Student: The target is a bacterial HicB-like antitoxin domain-containing protein.

Target sequence: MDIYYAIFSPDDDGWSVRFPDALSVNTCGETVEKSLEMAVDALSAIMVLGRKGREYEAPRPYVEIRKEAKQGELIFPVLPSEKAMDEYRPKKRINVMIPVDLLERVNEYVKTQEGLDRSRFICGAVERVLG

Starting minibinder: MENEFESRVFFNGRQVLFIFRESKEDAVEFLYRYLRRRYLGKEVKIEITRPDGSEVVLDARVGADENFREKLIEAAR

The two are predicted to dock like this:
Amino acid sequence: MDIYYAIFSPDDDGWSVRFPDALSVNTCGETVEKSLEMAVDALSAIMVLGRKGREYEAPRPYVEIRKEAKQGELIFPVLPSEKAMDEYRPKKRINVMIPVDLLERVNEYVKTQEGLDRSRFICGAVERVLG
Amino acid sequence: MENEFESRVFFNGRQVLFIFRESKEDAVEFLYRYLRRRYLGKEVKIEITRPDGSEVVLDARVGADENFREKLIEAAR
Repeated sequence: MDIYYAIFSPDDDGWSVRFPDALSVNTCGETVEKSLEMAVDALSAIMVLGRKGREYEAPRPYVEIRKEAKQGELIFPVLPSEKAMDEYRPKKRINVMIPVDLLERVNEYVKTQEGLDRSRFICGAVERVLG
Repeated sequence: MENEFESRVFFNGRQVLFIFRESKEDAVEFLYRYLRRRYLGKEVKIEITRPDGSEVVLDARVGADENFREKLIEAAR
């Protein structure tokens, strides 16, 4: 995943955020920290739901993005979140038969892994096989 | 472009989303998934331009339920 530079513009209620290379999304926040949180999520959404060449482009380097910033604006590198992108992916419920002993092993394993659940584990295993 | 649905979303008078989709179903799905996560419970204005150039404007409170999804479907029809 590539870094996109976001431009933070001060306004009366905090910060407005734009991505010169992903103009389809804008966000905001009352503080820089909240605005960054919102920016990571917005970028993650458009990377999953959008199309390259329509909602976003290949990211440009800092030296080019800074030319688009006005006096008083801030520039931050933003990386999409894998967790947020996974939450934006379309999903479908299905019914499958899994041996009870295997399912129990999966359930115990995911309990030991922060941020992992049964669905993500199964999807990860399928992706490793299918490539 | 001319054969796509164009959607814009405004929150507090500010454009927060601008997307293109090839079908009304894809446009609704994008809007629903994006809005329910980011703007749940907020008032938004949604402008959808159909491929023929006709436009529909929807002012709504964003929900995570079928009622909100149905409003998007009707607006995109």

Tutor: All structures and binding effects here are computed predictions, and none is a laboratory measurement.

Student: What does Leu17Ala/Phe30Arg do to the binder?

Tutor: It brings a large predicted loss. Binder Phe30, on the first helix, rests against target Ile46 and Leu49, while Leu17 on the second strand only grazes the target. The variant cannot be placed reliably. Arginine probably suits that hydrophobic patch poorly, but either replacement could be responsible.

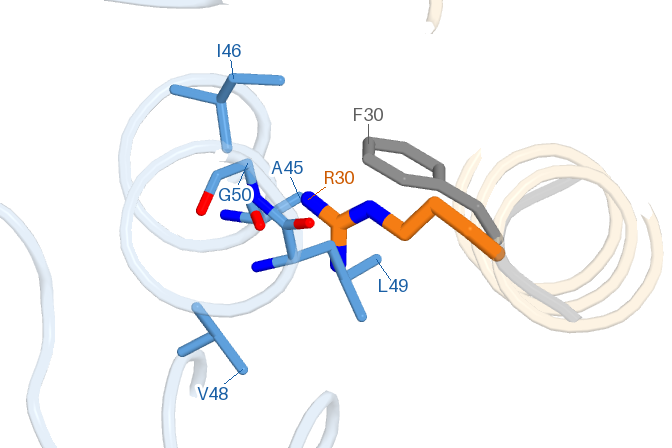
Phe30Arg laid onto the starting pose near target Ile46 and Leu49, with the old side chain gray, the new orange and target residues blue. These views use one predicted model apiece and draw its polar contacts as dashes; the text counts only contacts that most of the models share.

Student: And Phe20Ser/Arg21Met, on the second strand?

Tutor: Predicted binding is much stronger, making this the current lead. The binder shifts: Ser20 pairs backbones with target Ser24, whereas Phe20 lay against target Arg54. Met21 meets target Gly50, giving up arginine's salt bridge to target Glu55 but also its closeness to positive Arg51. The new strand alignment and reduced repulsion may both help.

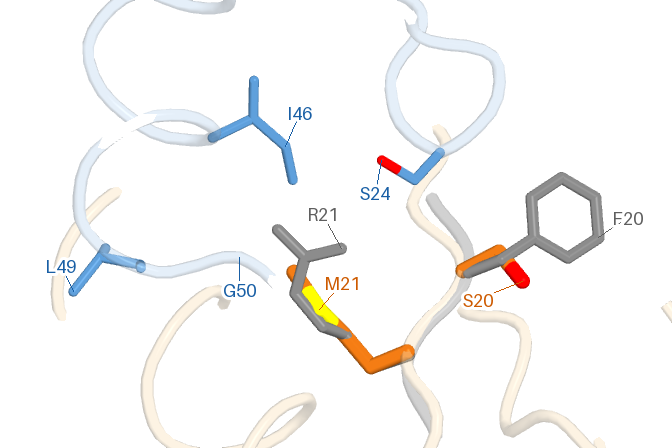
Phe20Ser/Arg21Met near target Ser24 and Gly50, with the old binder laid onto the new pose.

Student: Building on that, what about Glu29His/Arg38Lys?

Tutor: It is predicted to bind much worse. On the binder's helix, His29 gains contacts with target Leu49 and Tyr88. However, Arg38 forms salt bridges with target Glu37 and Asp41, and lysine keeps only the former. Arginine's broad charged group may span these acids better, though its effect is not isolated.

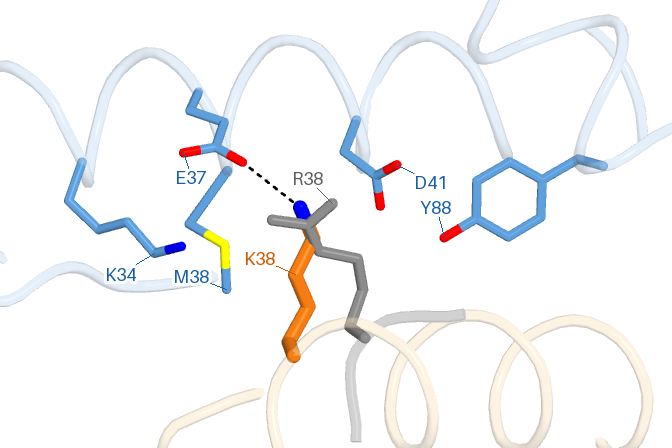
Arg38Lys beside target Glu37, Met38 and Asp41.

Student: How does Arg14Val/Arg38Lys fare?

Tutor: It is computed to be unfavorable. Arg14, on the binder's second strand, forms a salt bridge with target Asp11 and hydrogen bonds to the nearby backbone, which valine's side chain cannot do. Lys38 makes no salt bridge here, so both replacements plausibly cost polar contacts.

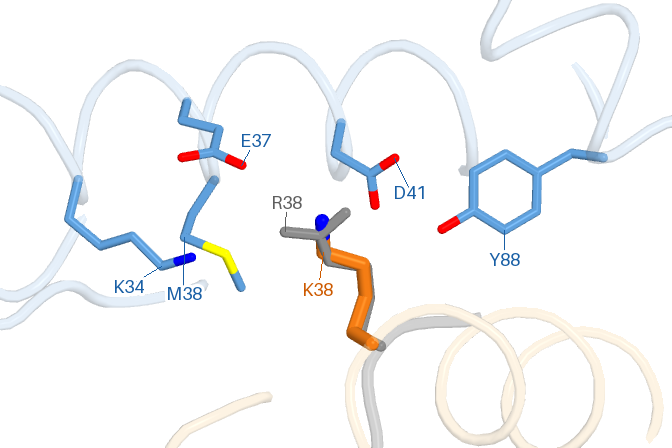
Arg38Lys among target Lys34, Glu37 and Asp41.

Student: What about Tyr34Phe/Val56Ser?

Tutor: Predicted binding is about the same, so the current lead stays. Binder Tyr34 hydrogen-bonds to target Thr27, while phenylalanine leans on target Ala42, suggesting the hydroxyl is dispensable. Binder position 56 makes no lasting contact either way.

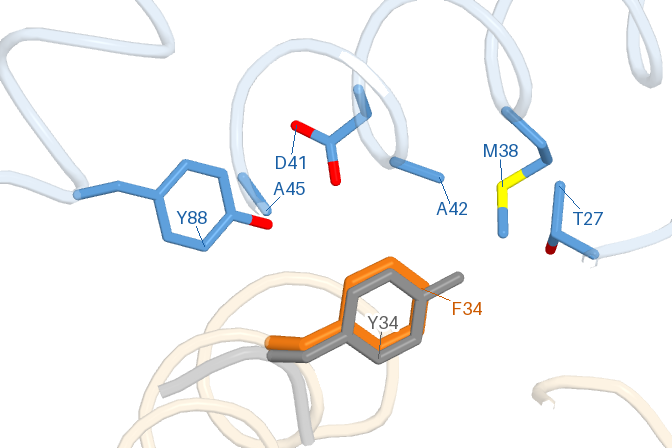
Tyr34Phe near target Thr27, Ala42 and Tyr88.

Student: And Arg14His/Phe18Ala?

Tutor: That pair is predicted to impair binding greatly. Binder His14 hydrogen-bonds to target Asp13 but lacks the salt bridge to Asp11. Binder Ala18 keeps its backbone pairing with target Asn26 but loses the packing, so backbone bonds alone may be insufficient.

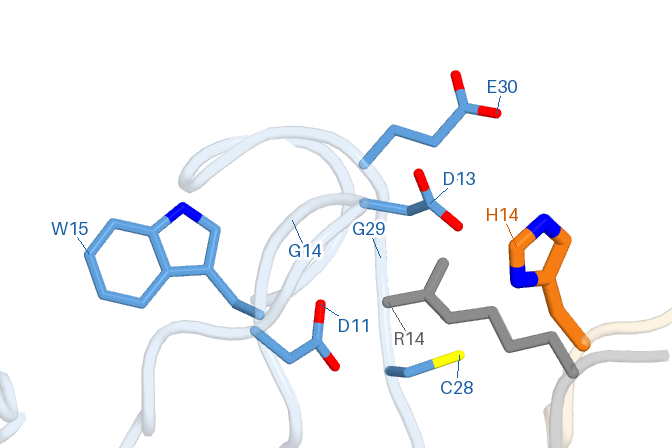
Arg14His near target Asp11, Asp13 and Trp15.

Student: What happens with Ile19Val/Met21Glu?

Tutor: There is essentially no predicted change, and neither is kept. Binder Ile19 touches target Val25, and Met21 touches target Gly50. Their replacements only skim the surface, so those contacts seem to contribute little.

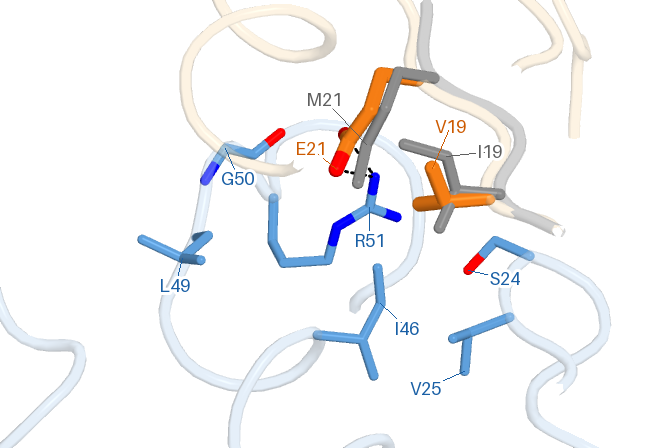
Ile19Val/Met21Glu near target Val25, Gly50 and Arg51.

Student: And Phe18Gln/Met21Arg?

Tutor: Predicted binding is much weaker. The binder slips back toward its starting alignment, with Gln18 pairing with target Ser24 instead of Asn26, and Arg21 again near target Arg51 and Glu55. Binder Arg14 also loses contacts. This supports the idea that strand alignment matters.

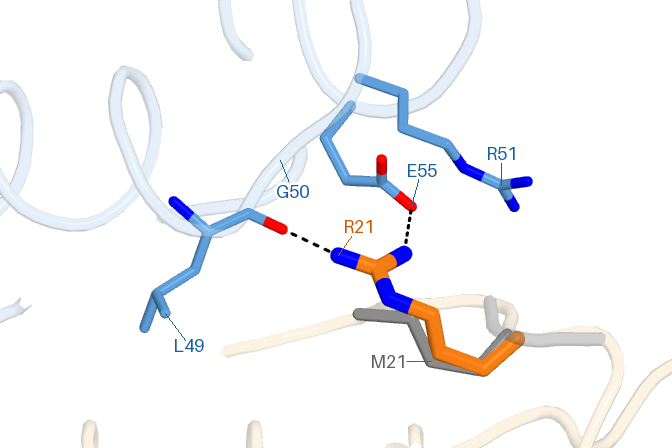
Met21Arg near target Arg51 and Glu55, with the old binder laid onto the new pose.

Student: What does Arg14Leu/Glu29Lys do?

Tutor: It gives a predicted loss. Binder Leu14 lies against target Asp13 and Glu30 without arginine's salt bridge or hydrogen bonds, probably a poor match for these acidic loops. Binder position 29 goes from marginal contact to nothing steady.

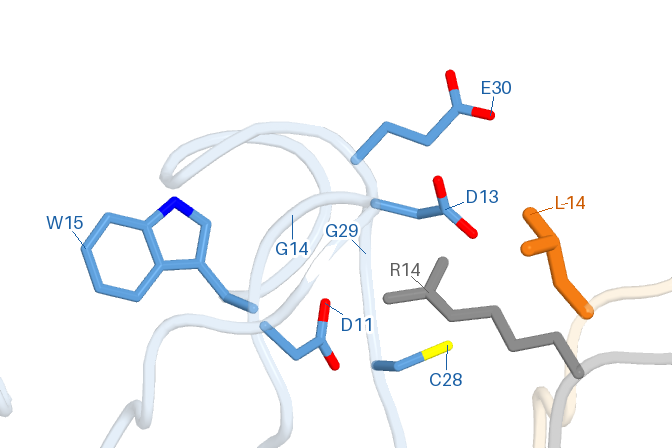
Arg14Leu near target Asp11, Asp13 and Glu30.

Student: How about Ile19Val/Glu22Lys?

Tutor: This variant is predicted to bind better and becomes the current lead. Binder Val19 loosens contact with target Val25, and loop residue Lys22 rests against target Arg54, where glutamate had a salt bridge. Binder Met21 moves from target Gly50 to Glu55. These contacts do not readily explain the gain.

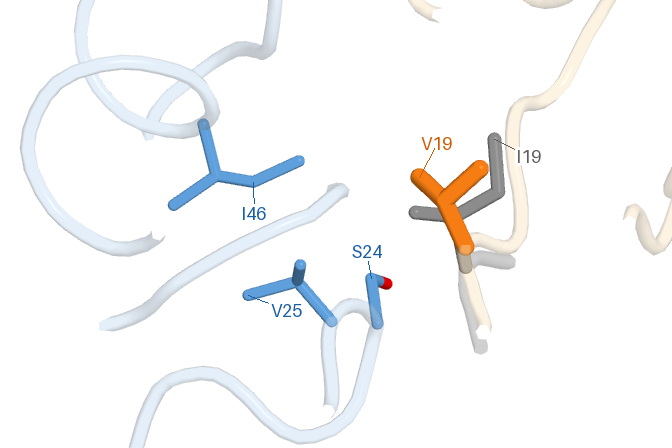
Ile19Val near target Ser24, Val25 and Ile46.

Student: From there, what does Phe18Trp/Arg33Tyr do?

Tutor: Predicted binding holds level, and the current lead is unchanged. Binder Trp18 keeps the strand contacts and adds target Val25. On the helix, Arg33 lies across target Leu49, Tyr88 and Pro90, while tyrosine retains only Pro90. The effects might offset each other.

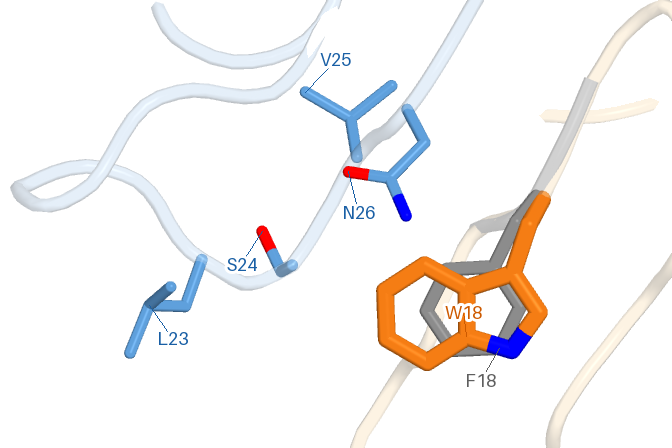
Phe18Trp along target Ser24, Val25 and Asn26.

Student: And Asn12Glu/Arg14Lys?

Tutor: It is computed to be about neutral and is not carried forward. Binder loop position 12 has no steady contact before or after. Lys14 loses the salt bridge to target Asp11 but still contacts Asp13 and Cys28, so a long, positive side chain may be enough.

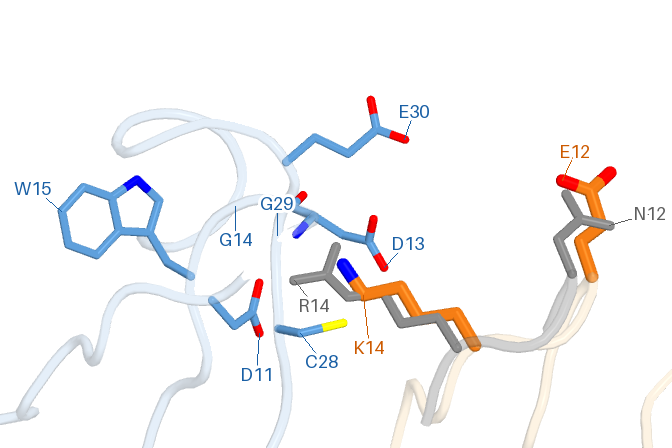
Asn12Glu/Arg14Lys with target Asp11, Asp13 and Cys28.

Student: What about Phe18Val/Tyr34Lys?

Tutor: The predicted loss is large. Binder Val18 keeps its backbone pairing but loses packing against target Ser24 and Asn26. Binder Lys34 trades the hydrogen bond to target Thr27 for a salt bridge to Asp41, while binder Arg38 loses its own, perhaps through competition.

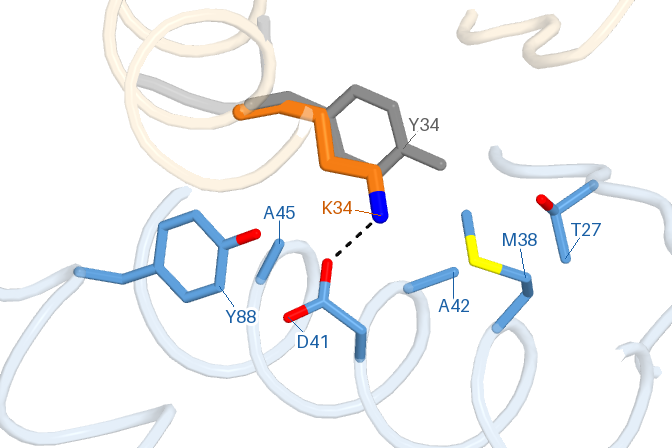
Tyr34Lys near target Thr27, Asp41 and Tyr88.

Student: How does Val19Lys/Arg38Leu fare?

Tutor: It is computed to be strongly unfavorable. Binder Lys19 settles against target Ser24 and Val25, while Leu38 gives up the salt bridges to target Glu37 and Asp41. Removing charge beside acids and adding it beside a hydrophobic residue could both hurt.

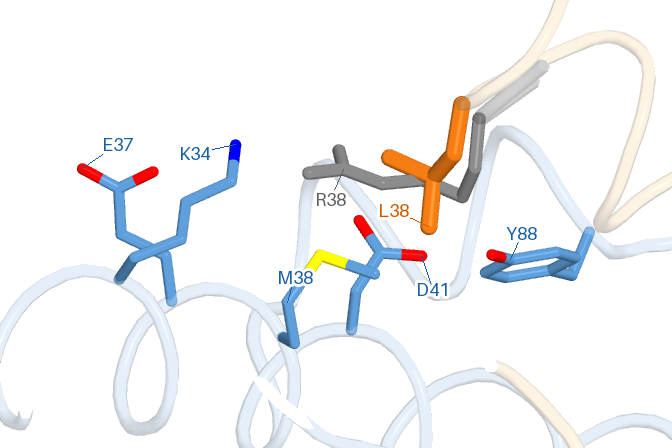
Arg38Leu beside target Glu37, Met38 and Asp41.

Student: And Ser20Tyr/Arg38Tyr?

Tutor: This variant is predicted to bind far worse. Binder Tyr20 preserves the pairing with target Ser24 and reaches Leu23. Binder Tyr38 still touches target Met38 and Asp41 but forms no salt bridges. Bulk seems no substitute for charge, although Tyr20 may contribute too.

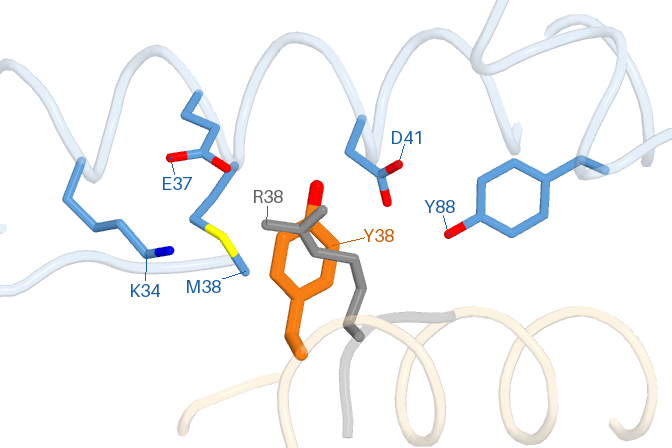
Arg38Tyr beside target Glu37, Met38 and Asp41.

Student: What happens with Leu17Asn/Arg33Val?

Tutor: Predicted binding is far weaker. The short Val33 keeps target Tyr88 but loses Leu49 and Pro90. Binder position 17 hardly meets the target in either form, though asparagine could unsettle the binder's own strand.

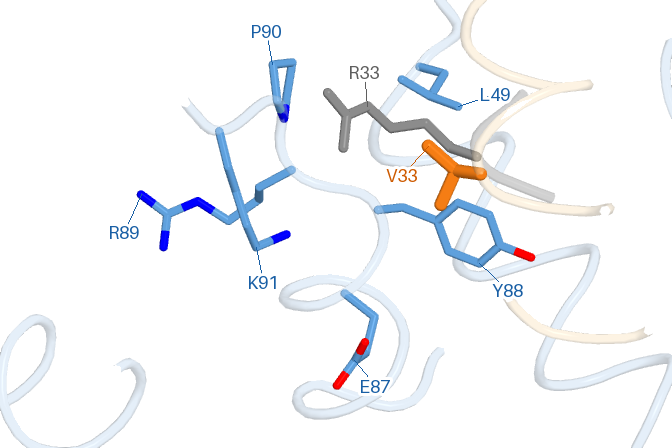
Arg33Val near target Leu49, Tyr88 and Pro90.

Student: And Arg33Asp/Tyr39Phe?

Tutor: It is predicted to impair binding sharply. Binder Asp33 likewise loses target Leu49 and Pro90, while loop position 39 loses only a glancing contact with target Met38. A short, charged side chain probably covers the hydrophobic patch poorly.

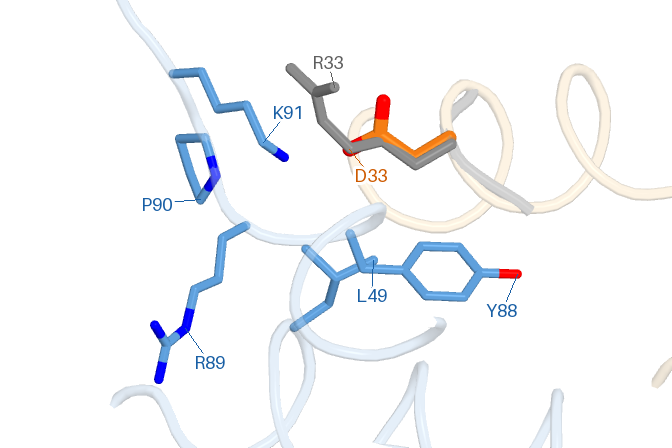
Arg33Asp near target Leu49, Tyr88 and Pro90.

Student: Which design comes out best overall?

Tutor: The one carrying Ile19Val/Phe20Ser/Arg21Met/Glu22Lys, a large predicted gain over the start.

Its sequence: MENEFESRVFFNGRQVLFVSMKSKEDAVEFLYRYLRRRYLGKEVKIEITRPDGSEVVLDARVGADENFREKLIEAAR

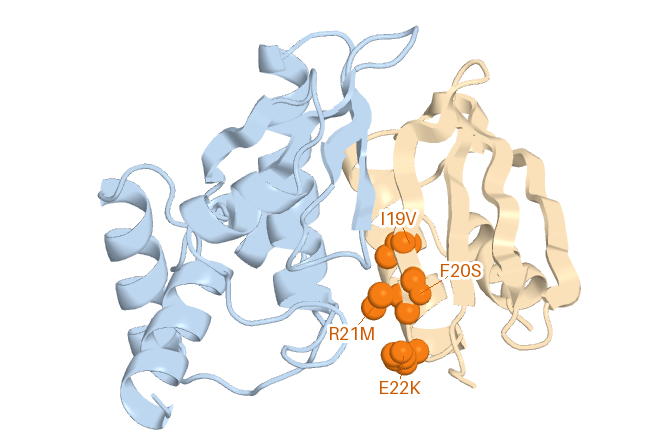
The final complex, with the target pale blue, the binder pale orange and side chains differing from the start as orange spheres.

Student: What does this target want from a binder?

Tutor: The predictions favor a strand whose positions 18 and 20 pair with target Asn26 and Ser24, an alignment that arrives with Ser20 and Met21 together. Along it, they favor arginine or lysine at 14, facing the target's acidic loop, and an aromatic ring at 18.

On the binder's helix, they favor Phe30 against target Ile46 and Leu49, a large side chain at 33 reaching target Pro90, and an aromatic ring at 34. Arg38 bridges target Glu37 and Asp41, while Arg37, never replaced, bridges target Asp41 and Glu87.

They argue against uncharged residues at binder position 14, short ones at 18 or 33, arginine at 21 or 30, and replacing Arg38, even with lysine. Because every variant pairs replacements, each single-position preference remains an inference.